Mutating an antibody Fv against ribulose-phosphate 3-epimerase

The starting design is an antibody Fv modelled against a mostly helical surface of ribulose-phosphate 3-epimerase from Erysipelotrichaceae. All structures and effects on binding here are computed estimates, not measurements.

Target: MKISPSIASSNLLKIGEEIERIGNSYDTLHVDIEDGNFVPNITFGFDMLDHLNEYSPKPFSIHLMVCRPEDYILKLSQYNCEYIFIHTGSTKYIRKVLQMIKKNGIKAGIALNPADTIDHLLYLVEDVDAILVMTSEPDMRNNAFEMKLLSKIESIVKKTNVEVWCDGGIGQQEMIKLEKLGVYCCVVGRSLFKQEDPTIFIEKMNIL

Starting design: VH: EVQLQQSGAELVKPGASVKLSCTASGFTSTGSEMHWVKQRPEQGLEWIGRIYLYSGKTKYDPKFQGKATITADTSSNSAYLQLSSLTSEDTAVYYCSRYDLYDDTYYWGQGTLVTVSA VL: DIQMTQSPSSLSASLGGKVTITCKASQDIYNLLAWYQHKPGKGPRLLIHYASKLAPGIPSRFSGSGSGRDYSFSISNLEPEDIATYYCLQEGAYRTFGGGTKLEIK

Residues are numbered sequentially along each chain, without an antibody numbering scheme. Binder residues are marked VH or VL.

CDR-H1 hydrogen-bonds to target Glu154, CDR-H2 reaches from target Lys158 to Gly182, and CDR-H3 lies against target Leu150, Lys180 and Leu181. The VL loops cover target Ile176 and the stretch from Glu203 to Leu208. Each mutant is made from, and compared with, the best design so far, called the incumbent.

1. VH Leu101Asp changes a CDR-H3 leucine that rests against target Leu150 and Leu181. What is the expected effect on binding? Prediction: greatly impaired. The mutant has no reliable placement on the target. A carboxylate is costly to strip of water, so it probably fits poorly between leucines.

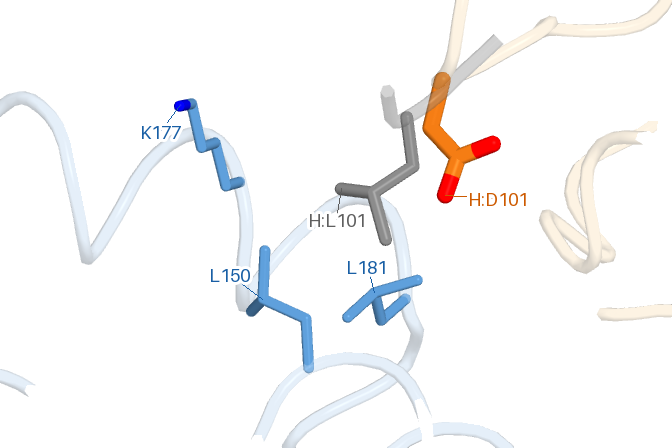
VH Leu101Asp near target Leu150, Lys177 and Leu181, with the old side chain gray, the new one orange and target residues blue. Each close-up shows one of several predicted models, with close polar atoms joined by dashes; the text counts only contacts that most of the models share.

2. VH Asp104Glu lengthens a CDR-H3 residue that only grazes target Lys177. If built, would this mutant beat the incumbent? Prediction: probably not; it would fall far short. The binding arrangement becomes uncertain. The charge is unchanged, and so faint a contact does not explain so large a loss.

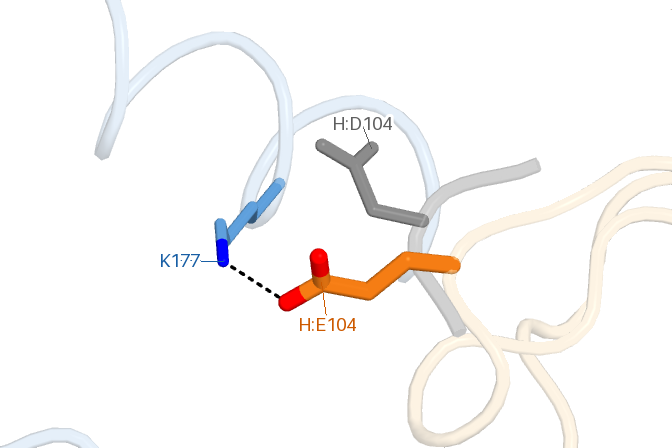
VH Asp104Glu beside target Lys177.

3. VH Gly31Asn + Tyr54Gln alters a glycine whose backbone hydrogen-bonds to target Glu154 and a tyrosine lying along target Lys158. Does the pair weaken binding? Prediction: yes, severely. No dependable complex emerges. Asparagine may crowd CDR-H1, or glutamine may miss the ring's broad contact, but the two effects cannot be separated.

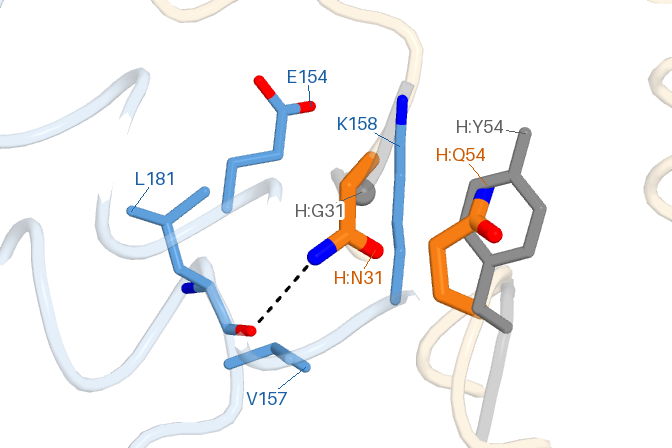
VH Gly31Asn + Tyr54Gln with target Glu154, Val157, Lys158 and Leu181.

4. VH Glu33Asp + Asp103Glu shortens one acid and lengthens another. VH Glu33 touches target Lys180 and sits near the like charge of target Glu179, while VH Asp103 has no lasting contact. How should binding respond? Prediction: likely improved, and the mutant becomes the incumbent. VH Asp33 still touches Lys180, adds a backbone-to-backbone hydrogen bond with it, and is no longer close to Glu179. VH Glu103 stays free of the target. Elsewhere, VH Arg50 forms a salt bridge with target Glu179, and VH Asp104 settles against target Lys177. Eased repulsion may help, though neither mutation can be credited alone.

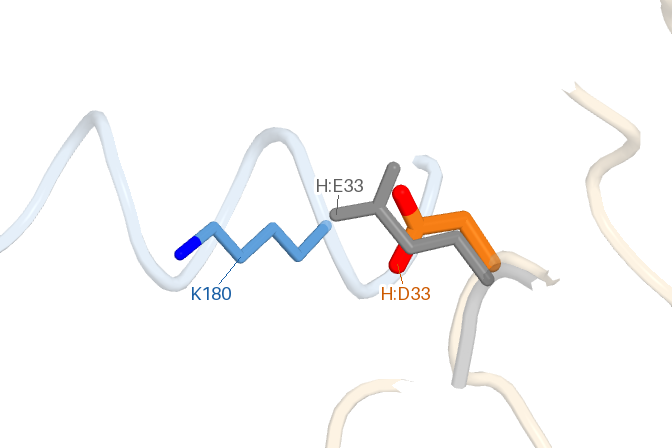
VH Glu33Asp beside target Lys180.

5. VH Tyr106Asp replaces a CDR-H3 ring that leans on target Lys180. Would this mutant outdo the incumbent? Prediction: most likely, yes, and it is carried forward. VH Asp106 makes no persistent target contact. VH Thr30 gains a hydrogen bond to target Lys158, and VH Ser32 meets Lys180. However, VH Asp33 nears target Glu179, VH Leu101 leaves target Leu150, and VH Asp104 loosens from target Lys177. The benefit may come indirectly, from the loops resettling.

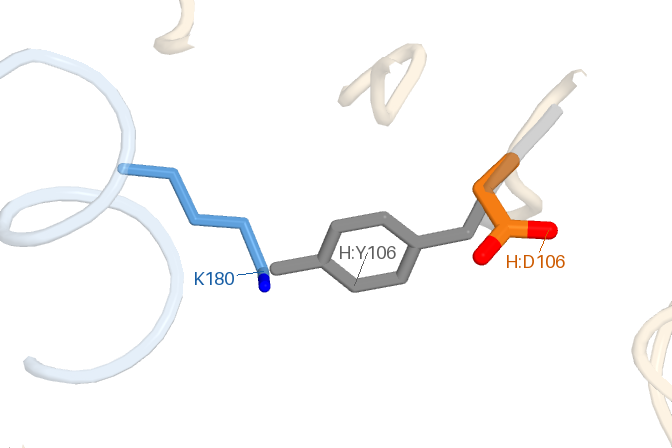
VH Tyr106Asp near target Lys180.

6. VH Thr105Asn + VL Tyr30Lys changes a threonine without lasting target contact and a CDR-L1 tyrosine. The tyrosine lies across target Glu203, Lys204 and Ile207, with its backbone hydrogen-bonded to target Gln172. Is this a weaker binder? Prediction: yes, much weaker. Its position on the target is unresolved. Losing the ring is a plausible cause, but the VH mutation may contribute.

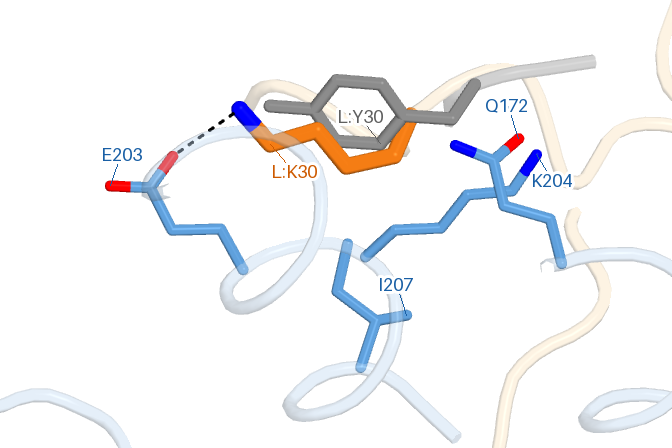
VL Tyr30Lys with target Gln172, Glu203, Lys204 and Ile207.

7. VH Tyr52Ile replaces a CDR-H2 tyrosine that hydrogen-bonds to the side chain and backbone of target Glu179 and covers target Lys180, Leu181 and Gly182. What binding outcome is expected? Prediction: likely impaired. Isoleucine reaches only Gly182. New contacts elsewhere, including a salt bridge from VH Asp33 to Lys180, apparently cannot replace a side chain that supplies both hydrogen bonds and a broad surface.

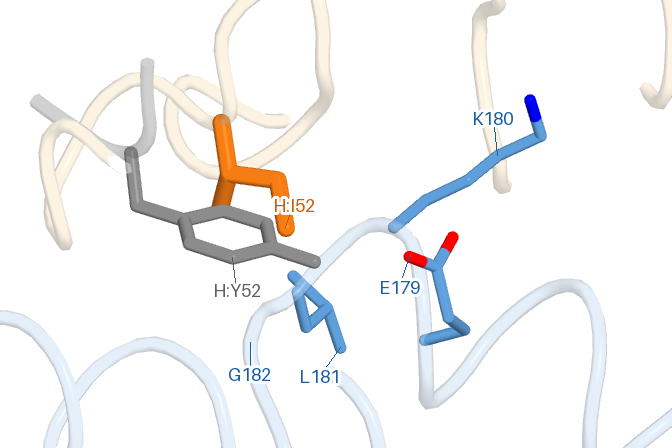
VH Tyr52Ile with target Glu179, Lys180, Leu181 and Gly182.

8. VL Leu32Phe enlarges a CDR-L1 residue nestled against target Ile176 and Leu208. Would it bind better than the incumbent? Prediction: probably not; it would fall short. Phenylalanine keeps those neighbours and adds target Lys204, Met205 and Ile207. Yet VL Tyr30 loses its bond to target Gln172, and VH Ser32 leaves target Lys180. The extra bulk may nudge the Fv out of position.

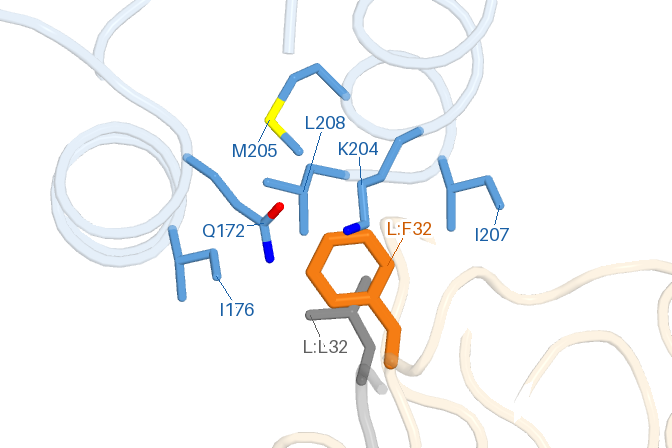
VL Leu32Phe among target Gln172, Ile176, Lys204, Met205, Ile207 and Leu208.

9. VH Tyr52Arg puts a positive charge in place of the tyrosine that bonds to target Glu179 and covers target Lys180 to Gly182. Does binding suffer? Prediction: yes, heavily. Arginine forms a salt bridge with Glu179 and keeps the bond to its backbone, but the ring's packing disappears. VH Thr30 and Gly31 also lose their bonds to target Lys158 and Glu154, respectively. As with isoleucine, the replacement seems to do only part of tyrosine's job.

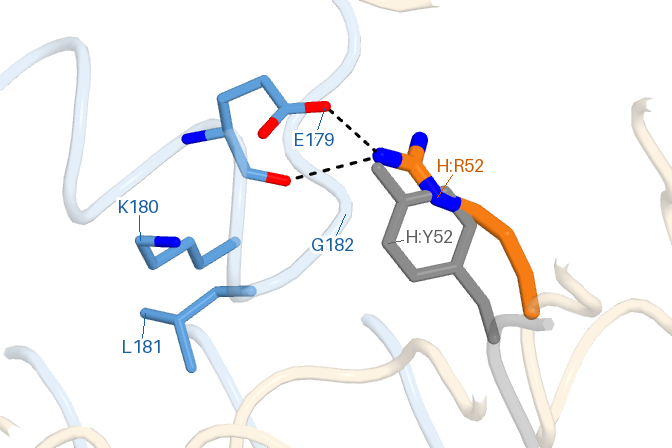
VH Tyr52Arg with target Glu179, Lys180, Leu181 and Gly182.

10. VH Leu53Pro alters a CDR-H2 residue that has no regular contact with the target. How is binding expected to compare? Prediction: likely improved, making this the incumbent. Proline also stays clear of the target, and VH Ser32 comes away from target Lys180. The contacts do not explain the gain, though proline may stiffen the loop between VH Tyr52 and Tyr54.

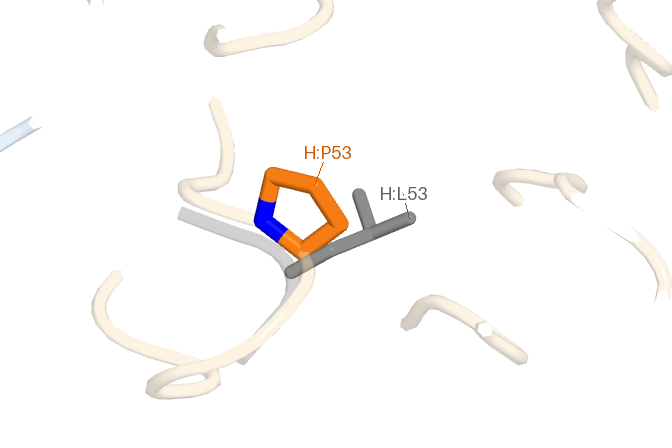
VH Leu53Pro, with no target residue near enough to draw.

11. VH Tyr54Arg replaces the ring lying along target Lys158. If built, would it surpass the incumbent? Prediction: probably not, and by a wide margin. No trustworthy binding arrangement is found. Arginine may be repelled by the lysine, but the earlier pair containing neutral glutamine here also fared badly, so the missing ring could matter in both.

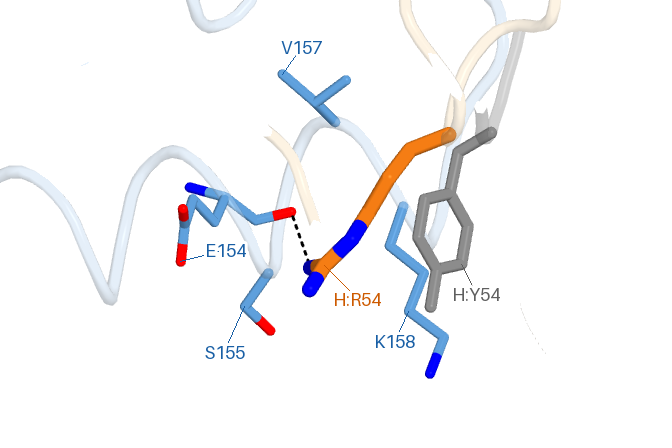
VH Tyr54Arg near target Glu154, Ser155, Val157 and Lys158.

12. VH Ser29Glu changes a CDR-H1 serine that hydrogen-bonds to target Glu154. Does that make a weaker binder? Prediction: yes, weaker. The bond gives way to a close approach between negative charges. This repulsion probably outweighs a new contact between VL Tyr30 and target Ile200.

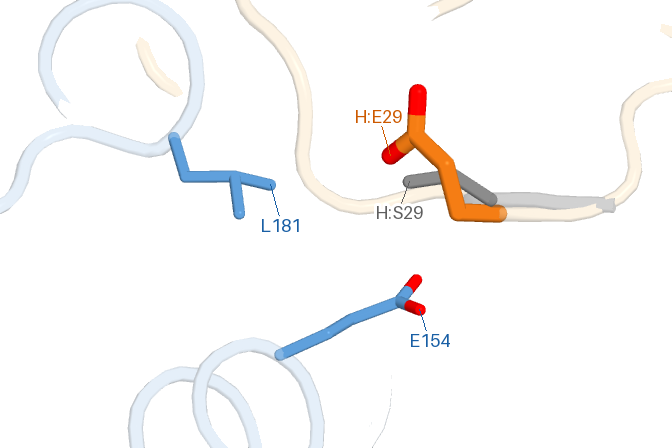
VH Ser29Glu with target Glu154 and Leu181.

13. VL Tyr50Leu + Glu91Phe replaces a tyrosine resting on target Gln173 and Ile176 and a glutamate that just brushes target Leu208. What is the expected result? Prediction: likely comparable, so the incumbent stays. Leucine keeps the tyrosine's neighbours, phenylalanine reaches Ile176, and VL Lys53 hydrogen-bonds to Gln173. Meanwhile, VH Arg50 loses its salt bridge to target Glu179. Gains and losses may cancel.

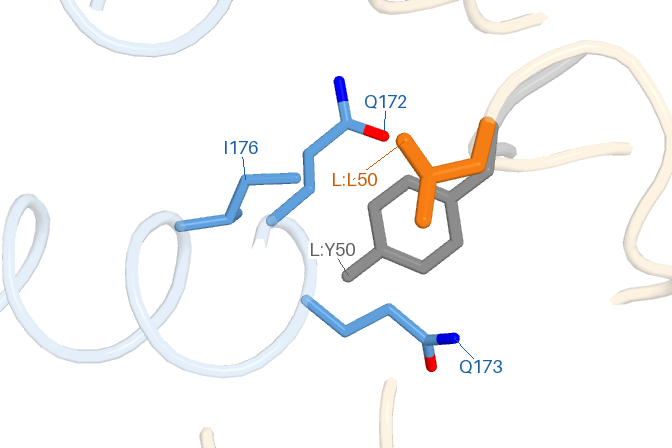
VL Tyr50Leu with target Gln172, Gln173 and Ile176.

14. VH Arg50Lys swaps the CDR-H2 residue that forms a salt bridge with target Glu179. Would it beat the incumbent? Prediction: probably not; they would be about even, and arginine is retained. Lysine preserves the bridge, and VH Tyr102 picks up target Met147. Either positive side chain seems to serve.

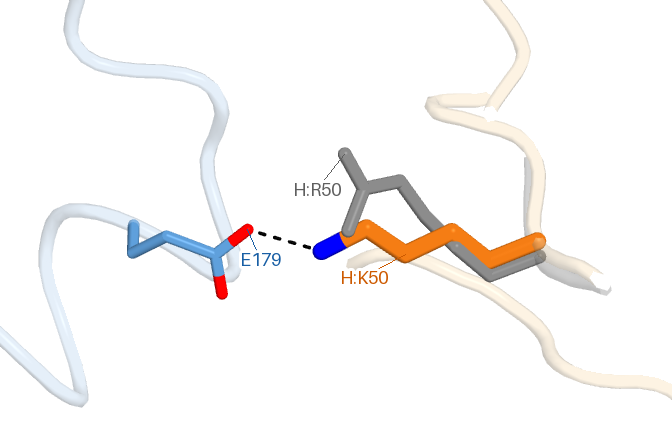
VH Arg50Lys beside target Glu179.

15. VL Tyr30Asp replaces the tyrosine spanning target Glu203, Lys204 and Ile207, which in this incumbent hydrogen-bonds to both Glu203 and target Gln172. Is binding weakened? Prediction: yes, greatly. Aspartate holds Gln172 and forms a salt bridge with Lys204, as does VL Asp28. But it lets go of Glu203 and Ile207, and VH Tyr102 leaves target Leu150. Salt bridges appear a poor substitute for the ring, whose loss could also explain the earlier mutant containing lysine here.

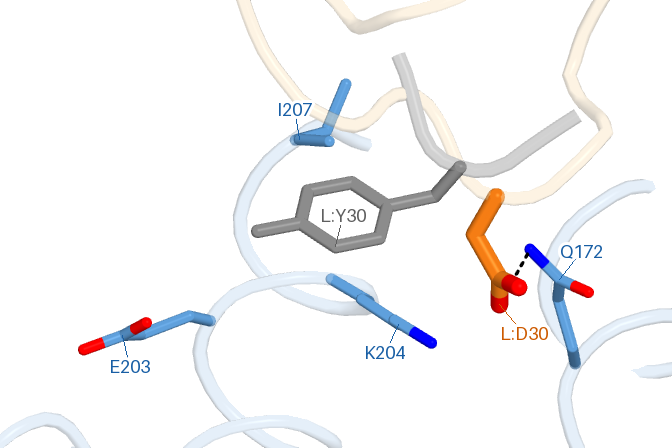
VL Tyr30Asp with target Gln172, Glu203, Lys204 and Ile207.

16. VL Ile29Tyr + Ala93Phe enlarges two neighbours of target Ile207. The isoleucine touches it, and the alanine shares a backbone hydrogen bond with it. How should binding change? Prediction: likely impaired. Both contacts survive, and VL Phe93 adds target Leu208. The contacts do not account for the decline, and neither mutation can be singled out.

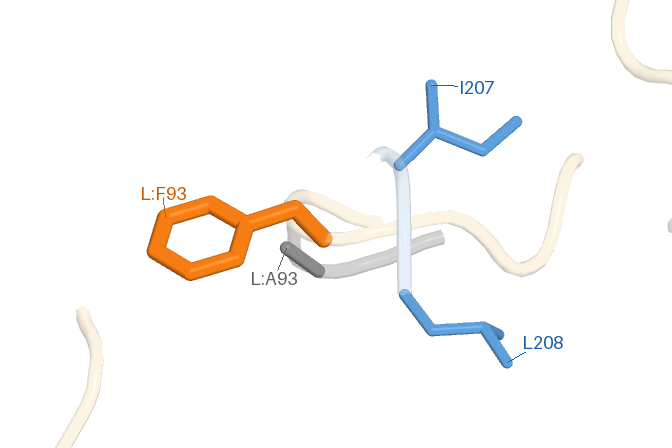
VL Ala93Phe with target Ile207 and Leu208.

17. VH Asp33Gly removes a side chain that sits against target Lys180 and near target Glu179, on a residue whose backbone bonds to Lys180. Would this mutant bind better than the incumbent? Prediction: probably not; it would fall far short. The backbone bond persists and the repulsion goes, but so does the packing. VH Arg50 loses its bridge to Glu179, and VH Leu101 its backbone bond to target Lys177. The short acid may help hold neighbouring loops in place, which flexible glycine could not do.

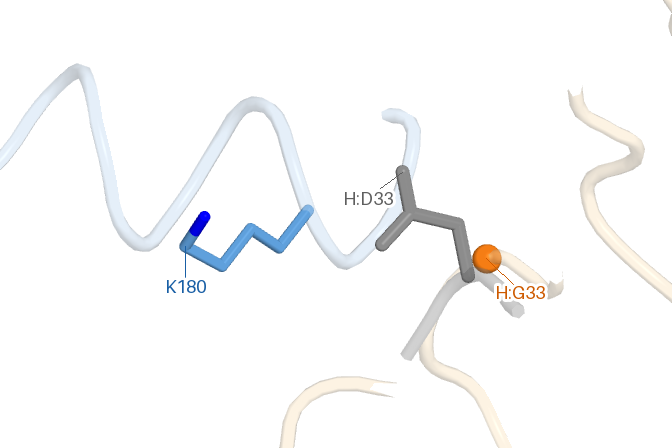
VH Asp33Gly beside target Lys180.

The best design is mutant 10, which carries VH Glu33Asp + Leu53Pro + Asp103Glu + Tyr106Asp. It is predicted to bind far better than the starting design, and its interface is modelled with confidence.

Final design: VH: EVQLQQSGAELVKPGASVKLSCTASGFTSTGSDMHWVKQRPEQGLEWIGRIYPYSGKTKYDPKFQGKATITADTSSNSAYLQLSSLTSEDTAVYYCSRYDLYEDTDYWGQGTLVTVSA VL: DIQMTQSPSSLSASLGGKVTITCKASQDIYNLLAWYQHKPGKGPRLLIHYASKLAPGIPSRFSGSGSGRDYSFSISNLEPEDIATYYCLQEGAYRTFGGGTKLEIK

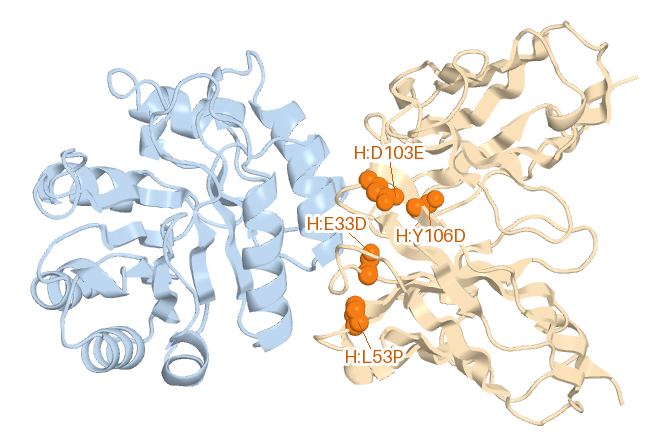
The whole final complex, with the target pale blue, the binder pale orange and side chains that differ from the start as orange spheres.

What does this target want from a binder? The predictions favor tyrosines at VH 52, over target Glu179 to Gly182, at VH 54, along target Lys158, and at VL 30, across target Glu203, Lys204 and Ile207. They favor leucines at VH 101, by target Leu181, and at VL 32, by target Ile176 and Leu208. Target Glu154 suits a small hydrogen-bond donor at VH 29, backed by the CDR-H1 backbone. Target Glu179 accepts arginine or lysine at VH 50, while aspartate is favored at VH 33, by target Lys180, and at VH 104, by target Lys177. Away from direct contact, VH Pro53 and Asp106 each improve predicted binding.

The same predictions argue against placing acids beside target Glu154 or among the target's leucines, trading those three tyrosines for charged side chains, removing the side chain at VH 33, and adding bulk around target Ile207 and Leu208.